# Shaping a minibinder for a cytochrome c domain

The target is a cytochrome c domain-containing protein from Alphaproteobacteria.

Target sequence: MLPIRILVATTFGAALFLSAAQYANAAETPLDTAVATGAHLFATATFGGNGRTCESCHLDGGKAPGQFNDRKLPSLVNAAAIFPRFSRGAGRVVTLEGQVQGCIKGALEGTPPELGSPDLIAITAYLGSIAKGQQVEIGGTPK

Starting binder sequence: MKTAKEVKEEILKELNKLVEEPDEAEEYAEKRFRELAKSGELSKEELSEIYKEVSVFAPAYAEDGRKEEILSS

Predicted starting complex, target first:
């Protein structure tokens, strides 16, 4: 009677397979966390403002053409690739972070996060993530 | 003599032709608002409201005194 030891080896092999799958799912980086946080803030954060979020105007997470009142807006798919750029409205060159702070203050009527803060880093990380494959062209034009 | 609503609609129509040309859109808007401010056809309050609603410029930059500069010309 020698059948029992073969079943133990089969069970051991299945456990190793589950461990490998678990390891792959746990390999989240701090950058991945910032991107996920930024996506959440983009969709939901009002920053103490008028109830708008970024996604109120920048549709489909910024991946589609947007709208503000009756004003059509370009998508944000290349936004992270075209800054710094000259802003005629500001009369100066602006960074992506400065542009985000400006939209929060003006469009959302909220309190923008400070430069270097985790929330502003997270939003700009999200915008960077949707620009994957875009050509860097500072001073370029939104698509 | 045009109403504030008619002026806003004209500006939006022109800006919506320029969605993929934001620098040209901002140039058009700045020129138009300076003309309107100089002409006196609309009150400063009416001009300020249209400026806010069409929001061609990045909104933060209206807070840098840019709007007041344009509307005071």
């Amino acid at each position: 009677m020698l059948p029992i030891r073969i079943l133990v080896a089969t069970t051991f092999g299945a456990a190793l397979f589950l461990s490998a799958a678990q390891y792959a799912n746990a390999a989240e980086t701090p950058l991945d966390t910032a991107v996920a946080t930024g996506a959440h803030l983009f969709a939901t954060a009002t920053f103490g403002g008028n109830g708008r979020t970024c996604e109120s105007c920048h549709l489909d997470g910024g991946k589609a053409p947007g709208q503000f009142n009756d004003r059509k807006l370009p998508s944000l798919v290349n936004a992270a690739a075209i800054f710094p750029r000259f802003s005629r409205g500001a009369g100066r060159v602006v960074t992506l972070e400065g542009q985000v702070q400006g939209c929060i203050k003006g469009a959302l009527e909220g309190t923008p996060p400070e430069l270097g803060s985790p929330d502003l880093i997270a939003i700009t990380a999200y915008l960077g993530s949707i620009a994957k494959g875009q050509q860097v062209e500072i001073g370029g034009t939104p698509k | 003599m045009k109403t504030a609503k008619e002026v806003k609609e004209e500006i939006l129509k022109e800006l919506n032709k320029l969605v993929e040309e934001p620098d040209e859109a901002e140039e058009y808007a700045e020129k138009r608002f300076r003309e309107l401010a100089k002409s006196g056809e609309l009150s400063k309050e009416e001009l300020s409201e249209i400026y806010k609603e069409v929001s061609v410029f990045a909104p933060a930059y209206a807070e840098d005194g840019r709007k007041e500069e344009i509307l005071s010309s």

All structures and binding outcomes here are computed predictions, not measurements.

## Around the target's Asn69–Pro74 stretch

Q: What follows from changing binder glutamate 53 to alanine and phenylalanine 57 to tryptophan? Glu53's backbone hydrogen-bonds to target Asn69, while Phe57 has no steady partner.

A: A predicted loss, so the starting design remains the incumbent. Trp57 meets target Arg71 and Leu73, but Ala53 makes no lasting contact, the binder shifts, and its first helix loses contacts. Either replacement could be responsible.

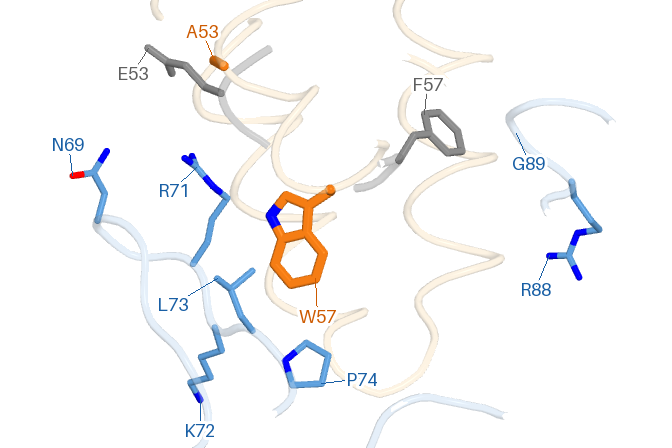
Phenylalanine 57 to tryptophan and glutamate 53 to alanine near target Asn69, Arg71 and Leu73, with old side chains gray, new ones orange and target residues blue. Throughout, dashed lines are the polar contacts of just the one model drawn; a bond that most other predictions lack is treated as absent in the text.

Q: Binder Glu26 grazes target Ser87, Arg88 and Gly89, and Glu63 rests against target Lys105. What about glutamate 26 to lysine with glutamate 63 to tryptophan?

A: This candidate is far less likely to bind, by the model, which cannot place it reliably. Removing two negative charges and adding a positive one probably suits this basic surface poorly.

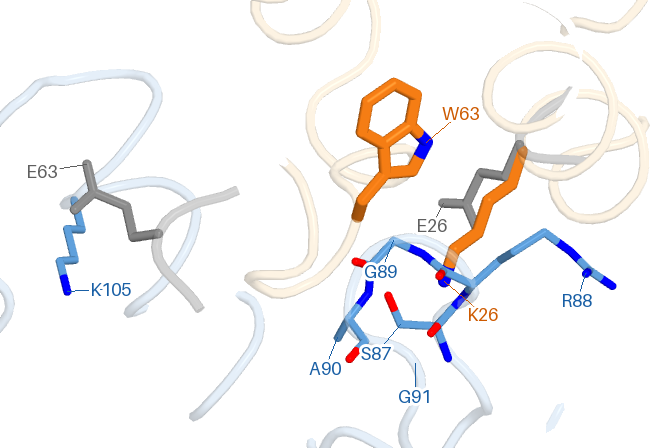
Glutamate 63 to tryptophan and glutamate 26 to lysine, overlaid on the earlier pose near target Arg88 and Lys105.

Q: Binder Val19 lies against target Lys72, Leu73 and Pro74. How does valine 19 to isoleucine fare?

A: The model predicts a loss. Ile19 keeps the same partners, and binder Glu63 adds a salt bridge to target Arg92, so the contacts do not explain it.

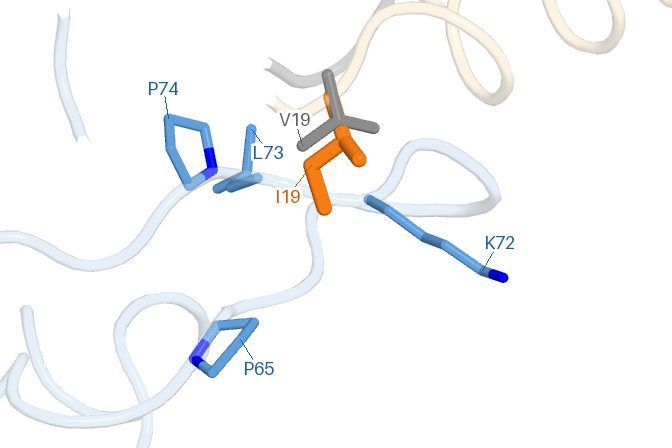
Valine 19 to isoleucine beside target Lys72, Leu73 and Pro74.

Q: Binder Asn16 hydrogen-bonds to the target backbone at Asp70 and Lys72 and leans on the latter. What does asparagine 16 to tyrosine do?

A: It brings a large predicted loss, with no dependable placement. A short amide suits bonding to a nearby backbone, and the bulky ring probably cannot reproduce that geometry.

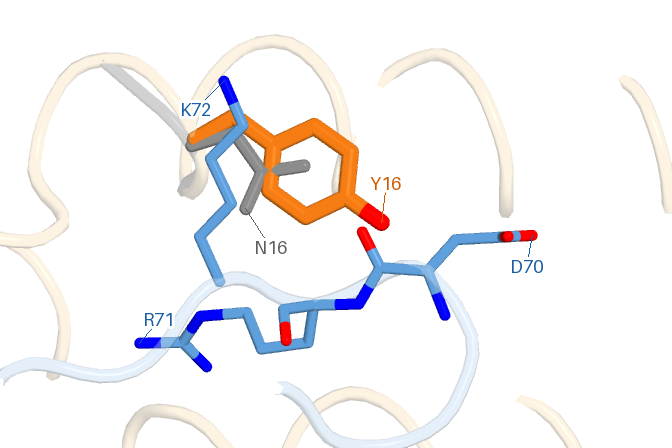
Asparagine 16 to tyrosine, overlaid on the earlier pose near target Asp70, Arg71 and Lys72.

## Around the target's Arg88 loop

Q: Binder Val54 hydrogen-bonds through its backbone to target Arg71, and Arg66 skims target Gly89. What comes of valine 54 to tryptophan plus arginine 66 to glutamine?

A: Binding becomes less likely, by the model. Gln66 bonds to target Gly89's backbone, but Trp54 has no stable contact. The binder moves, separating its Val19 from target Pro74, perhaps to accommodate the larger ring.

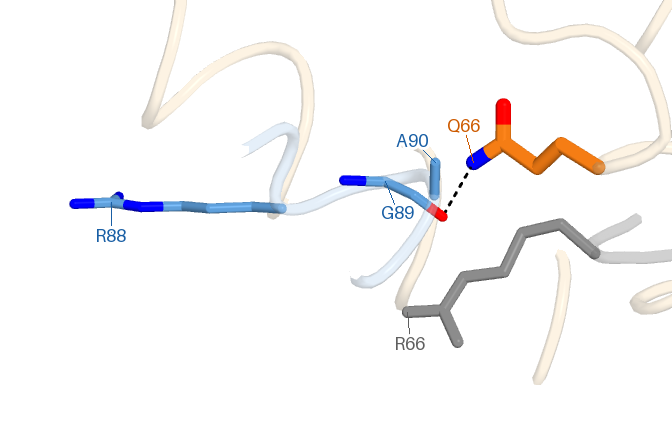
Arginine 66 to glutamine near target Arg88, Gly89 and Ala90.

Q: Consider binder glutamate 30 to tryptophan with tyrosine 61 to methionine. Glu30 brushes target Arg88, and Tyr61 covers target Gly89, Ala90, Arg92 and Val94. What happens?

A: The pair gives a predicted loss. Neither new residue holds onto the target, and the binder repositions, shedding first-helix contacts. Losing the tyrosine's broad ring may contribute, though this candidate does not isolate it.

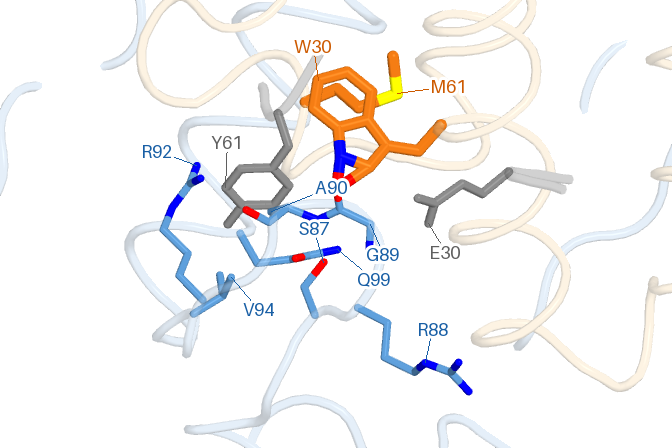
Tyrosine 61 to methionine and glutamate 30 to tryptophan near target Arg88, Arg92 and Val94.

Q: Binder Glu26 only just reaches target Ser87 through Gly89, as Arg66 does target Gly89. How do glutamate 26 to tryptophan and arginine 66 to tyrosine fare?

A: They yield a predicted gain, and both enter the new incumbent. Trp26 lies on target Arg88 and Gly89, while Tyr66 finds no steady partner. Binder Asp23 bonds to target Arg88's backbone, and binder Glu24 and Asp64 form salt bridges with target Arg88 and Lys105, respectively. A flat indole plausibly suits arginine's long side chain and glycine's exposed backbone, but neither replacement earns sole credit.

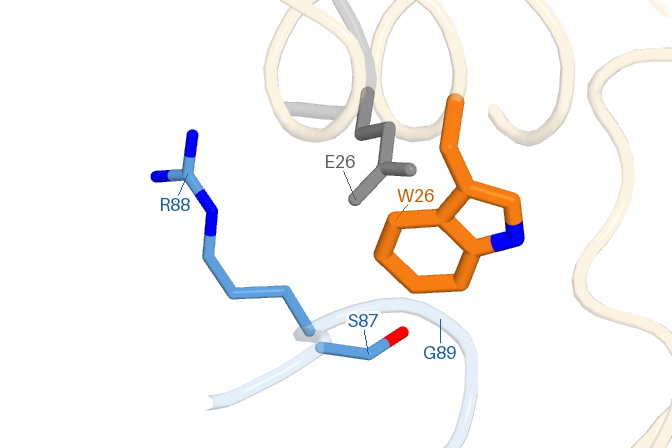
Glutamate 26 to tryptophan beside target Ser87, Arg88 and Gly89.

Q: In this incumbent, binder Leu15 touches target Arg71, and Tyr61 has no persistent contact. What about leucine 15 to tyrosine with tyrosine 61 to serine?

A: The predicted loss is large, and no trustworthy complex emerges. Tyr15 might crowd the interface, or the small serine might leave the binder's loop unsupported.

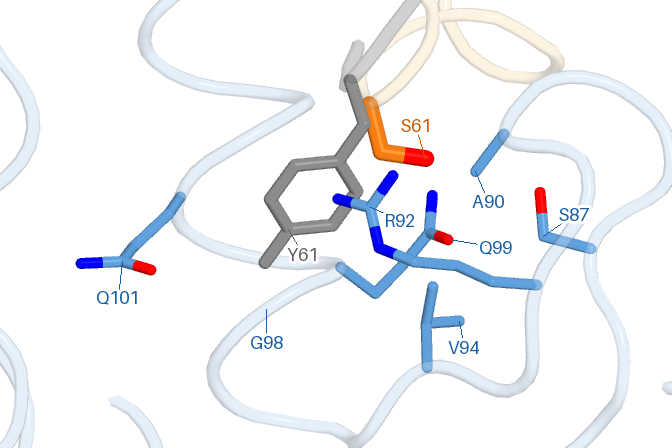
Tyrosine 61 to serine near target Ala90, Arg92 and Val94.

Q: With binder Tyr61 lacking a regular target partner, what does tyrosine 61 to methionine do alone?

A: By the model, binding is far less likely. Met61 is also unengaged. Binder Phe57 gains target Leu73, but binder Asp23 and Glu24 lose their bonds to target Arg88. The tyrosine may therefore help indirectly, by shaping the binder.

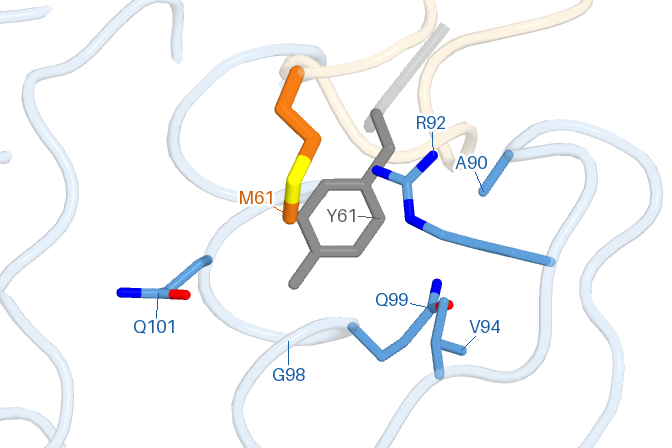
Tyrosine 61 to methionine near target Arg92, Val94 and Gln99.

## The target's Gln99–Ala107 helix and its neighbours

Q: Binder Ala58 sits in a loop without consistently touching the target. What results from alanine 58 to proline?

A: This candidate is more likely to bind, by the model, and becomes the incumbent. Pro58 nestles against target Gly102 and Cys103, and its backbone hydrogen-bonds to target Gln99. The ring probably stiffens the loop while fitting the space that glycine leaves on the helix.

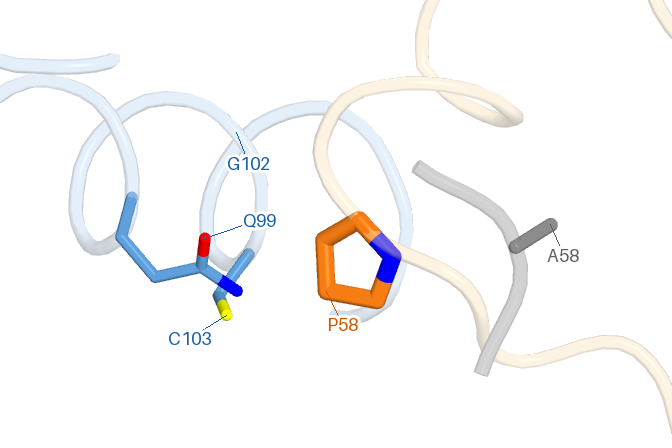
Alanine 58 to proline near target Gln99, Gly102 and Cys103, with the old binder overlaid on the new pose.

Q: Binder Glu27, in the second helix, lies along target Arg88 and forms a salt bridge with it. What about glutamate 27 to proline?

A: A large predicted loss follows. Pro27 still touches target Arg88, but the salt bridge goes, as do binder Asp23's hydrogen bond and Trp26's contact with that arginine. Proline lacks both charge and a backbone NH, so it probably also distorts the helix.

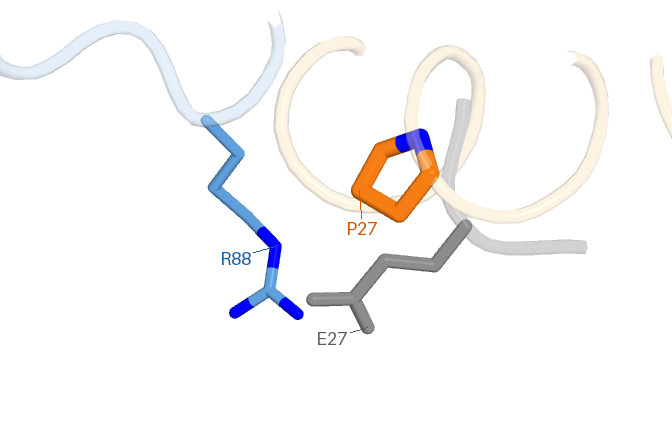
Glutamate 27 to proline beside target Arg88.

Q: Binder Ser55 grazes target Phe68 and Arg71, while Pro58 engages target Gln99, Gly102 and Cys103. How do serine 55 to phenylalanine and proline 58 to isoleucine fare?

A: Together they make a predicted loss. Phe55 merely brushes target Arg71, and Ile58 leaves the target helix. Binder Lys52 gains contacts with target Phe68 and Glu109, but these may not make up for the proline's fit.

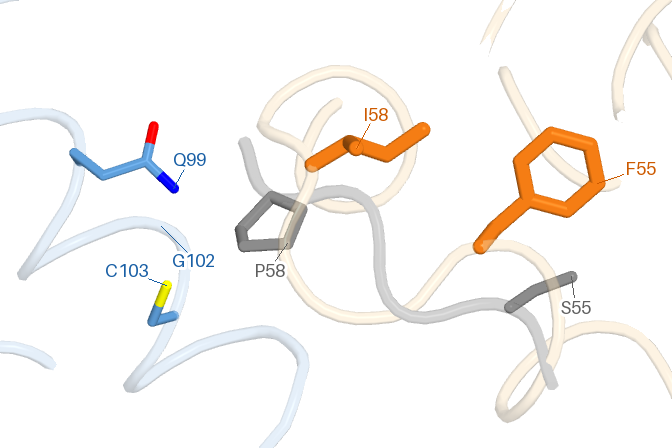
Proline 58 to isoleucine and serine 55 to phenylalanine, with target Gln99, Gly102 and Cys103.

Q: Binder Pro59 now rests on target Ala90 and Val94. What does proline 59 to aspartate do?

A: It makes binding much less likely, by the model. Asp59 holds no steady contact, and binder Asp23 and Glu24 lose bonds to target Arg88. A charged, more flexible residue probably suits this nonpolar patch poorly.

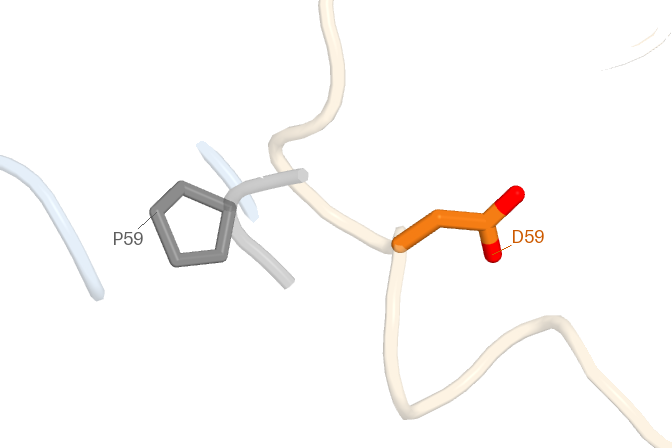
Proline 59 to aspartate, with the old binder overlaid on the new pose and no target residue close enough to draw.

## The target's Phe68–Pro74 stretch and C-terminal tail

Q: Binder Val19 contacts target Lys72 through Pro74, while Val56 touches target Phe68 and bonds through its backbone to target Arg71. What about valine 19 to isoleucine with valine 56 to alanine?

A: The outcome is a predicted loss. Both positions keep their packing partners, but the backbone bond disappears, along with the salt bridges of binder Glu24 and Asp64. Ile19 is unfavorable alone in the starting design, so it may contribute here too.

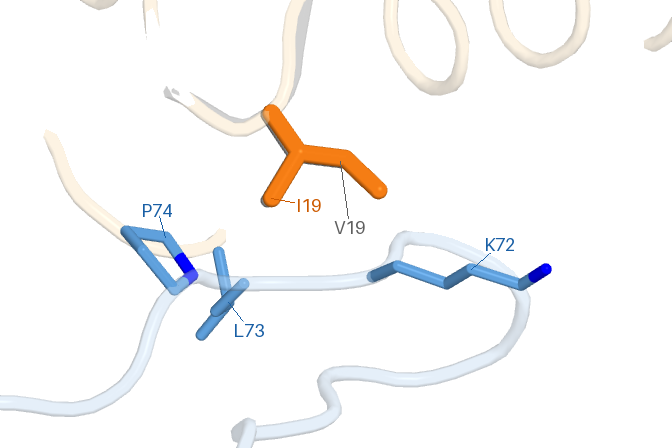
Valine 19 to isoleucine against target Lys72, Leu73 and Pro74.

Q: Binder Pro22, early in the second helix, sits against target Thr141 and Pro142. What follows from proline 22 to isoleucine?

A: The model predicts a large loss and finds no convincing arrangement. Proline often suits the beginning of a helix, and branched isoleucine may match neither its backbone constraint nor its compact shape.

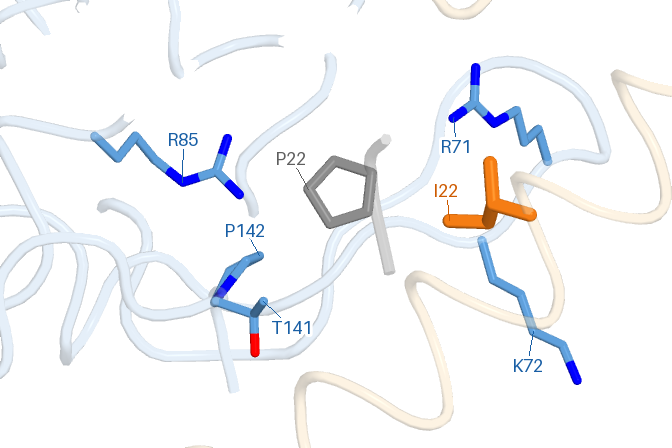
Proline 22 to isoleucine, overlaid on the earlier pose near target Thr141 and Pro142.

Q: Binder Pro22 meets that same tail, and Phe57 leans on target Arg71. How does proline 22 to glycine fare with phenylalanine 57 to leucine?

A: This candidate is far less likely to bind, by the model. Both new residues scarcely reach the old partners, the binder shifts, and its Asp23 loses bonds to target Arg85 and Arg88. That fits a need for proline's rigidity, although Leu57 may share responsibility.

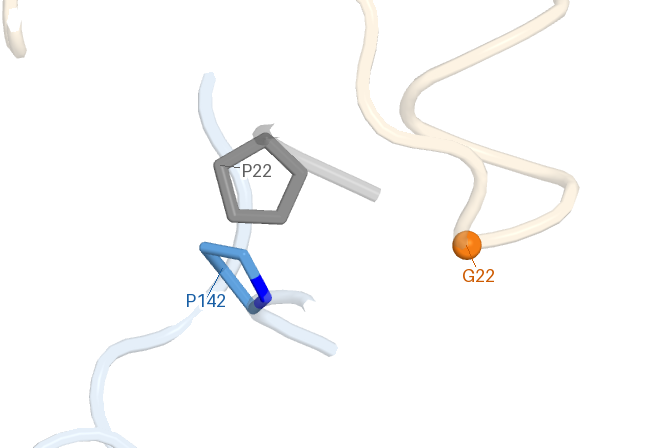
Proline 22 to glycine near target Pro142, with the old binder overlaid on the new pose.

## The whole interface

The best design carries glutamate 26 to tryptophan, alanine 58 to proline and arginine 66 to tyrosine. It shows a large predicted gain over the start, with a confidently modelled interface.

Final binder sequence: MKTAKEVKEEILKELNKLVEEPDEAWEYAEKRFRELAKSGELSKEELSEIYKEVSVFPPAYAEDGYKEEILSS

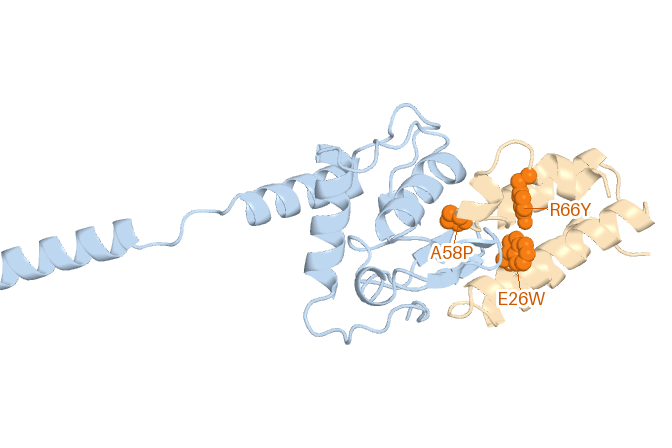
The final complex, with the target pale blue, the binder pale orange and side chains that differ from the start as orange spheres.

Along target Phe68–Pro74, the predictions favor the binder's nonpolar Leu12, Leu15 and Val19, the small amide of Asn16, and backbone hydrogen bonds from positions 53, 54 and 56. Around target Arg85 and Arg88, they favor acidic binder residues at 23, 24 and 27, plus Trp26, tested only alongside Tyr66. Binder Glu63 and Asp64 complement target Arg92 and Lys105. Compact prolines suit binder positions 22, 58 and 59, and tyrosine suits 61, where it ends up against target Gly106 and Ala107.

The predictions argue against extra bulk at binder positions 16 and 19, proline within the helix at 27, a negative charge at 59, and giving up Pro22 or Tyr61.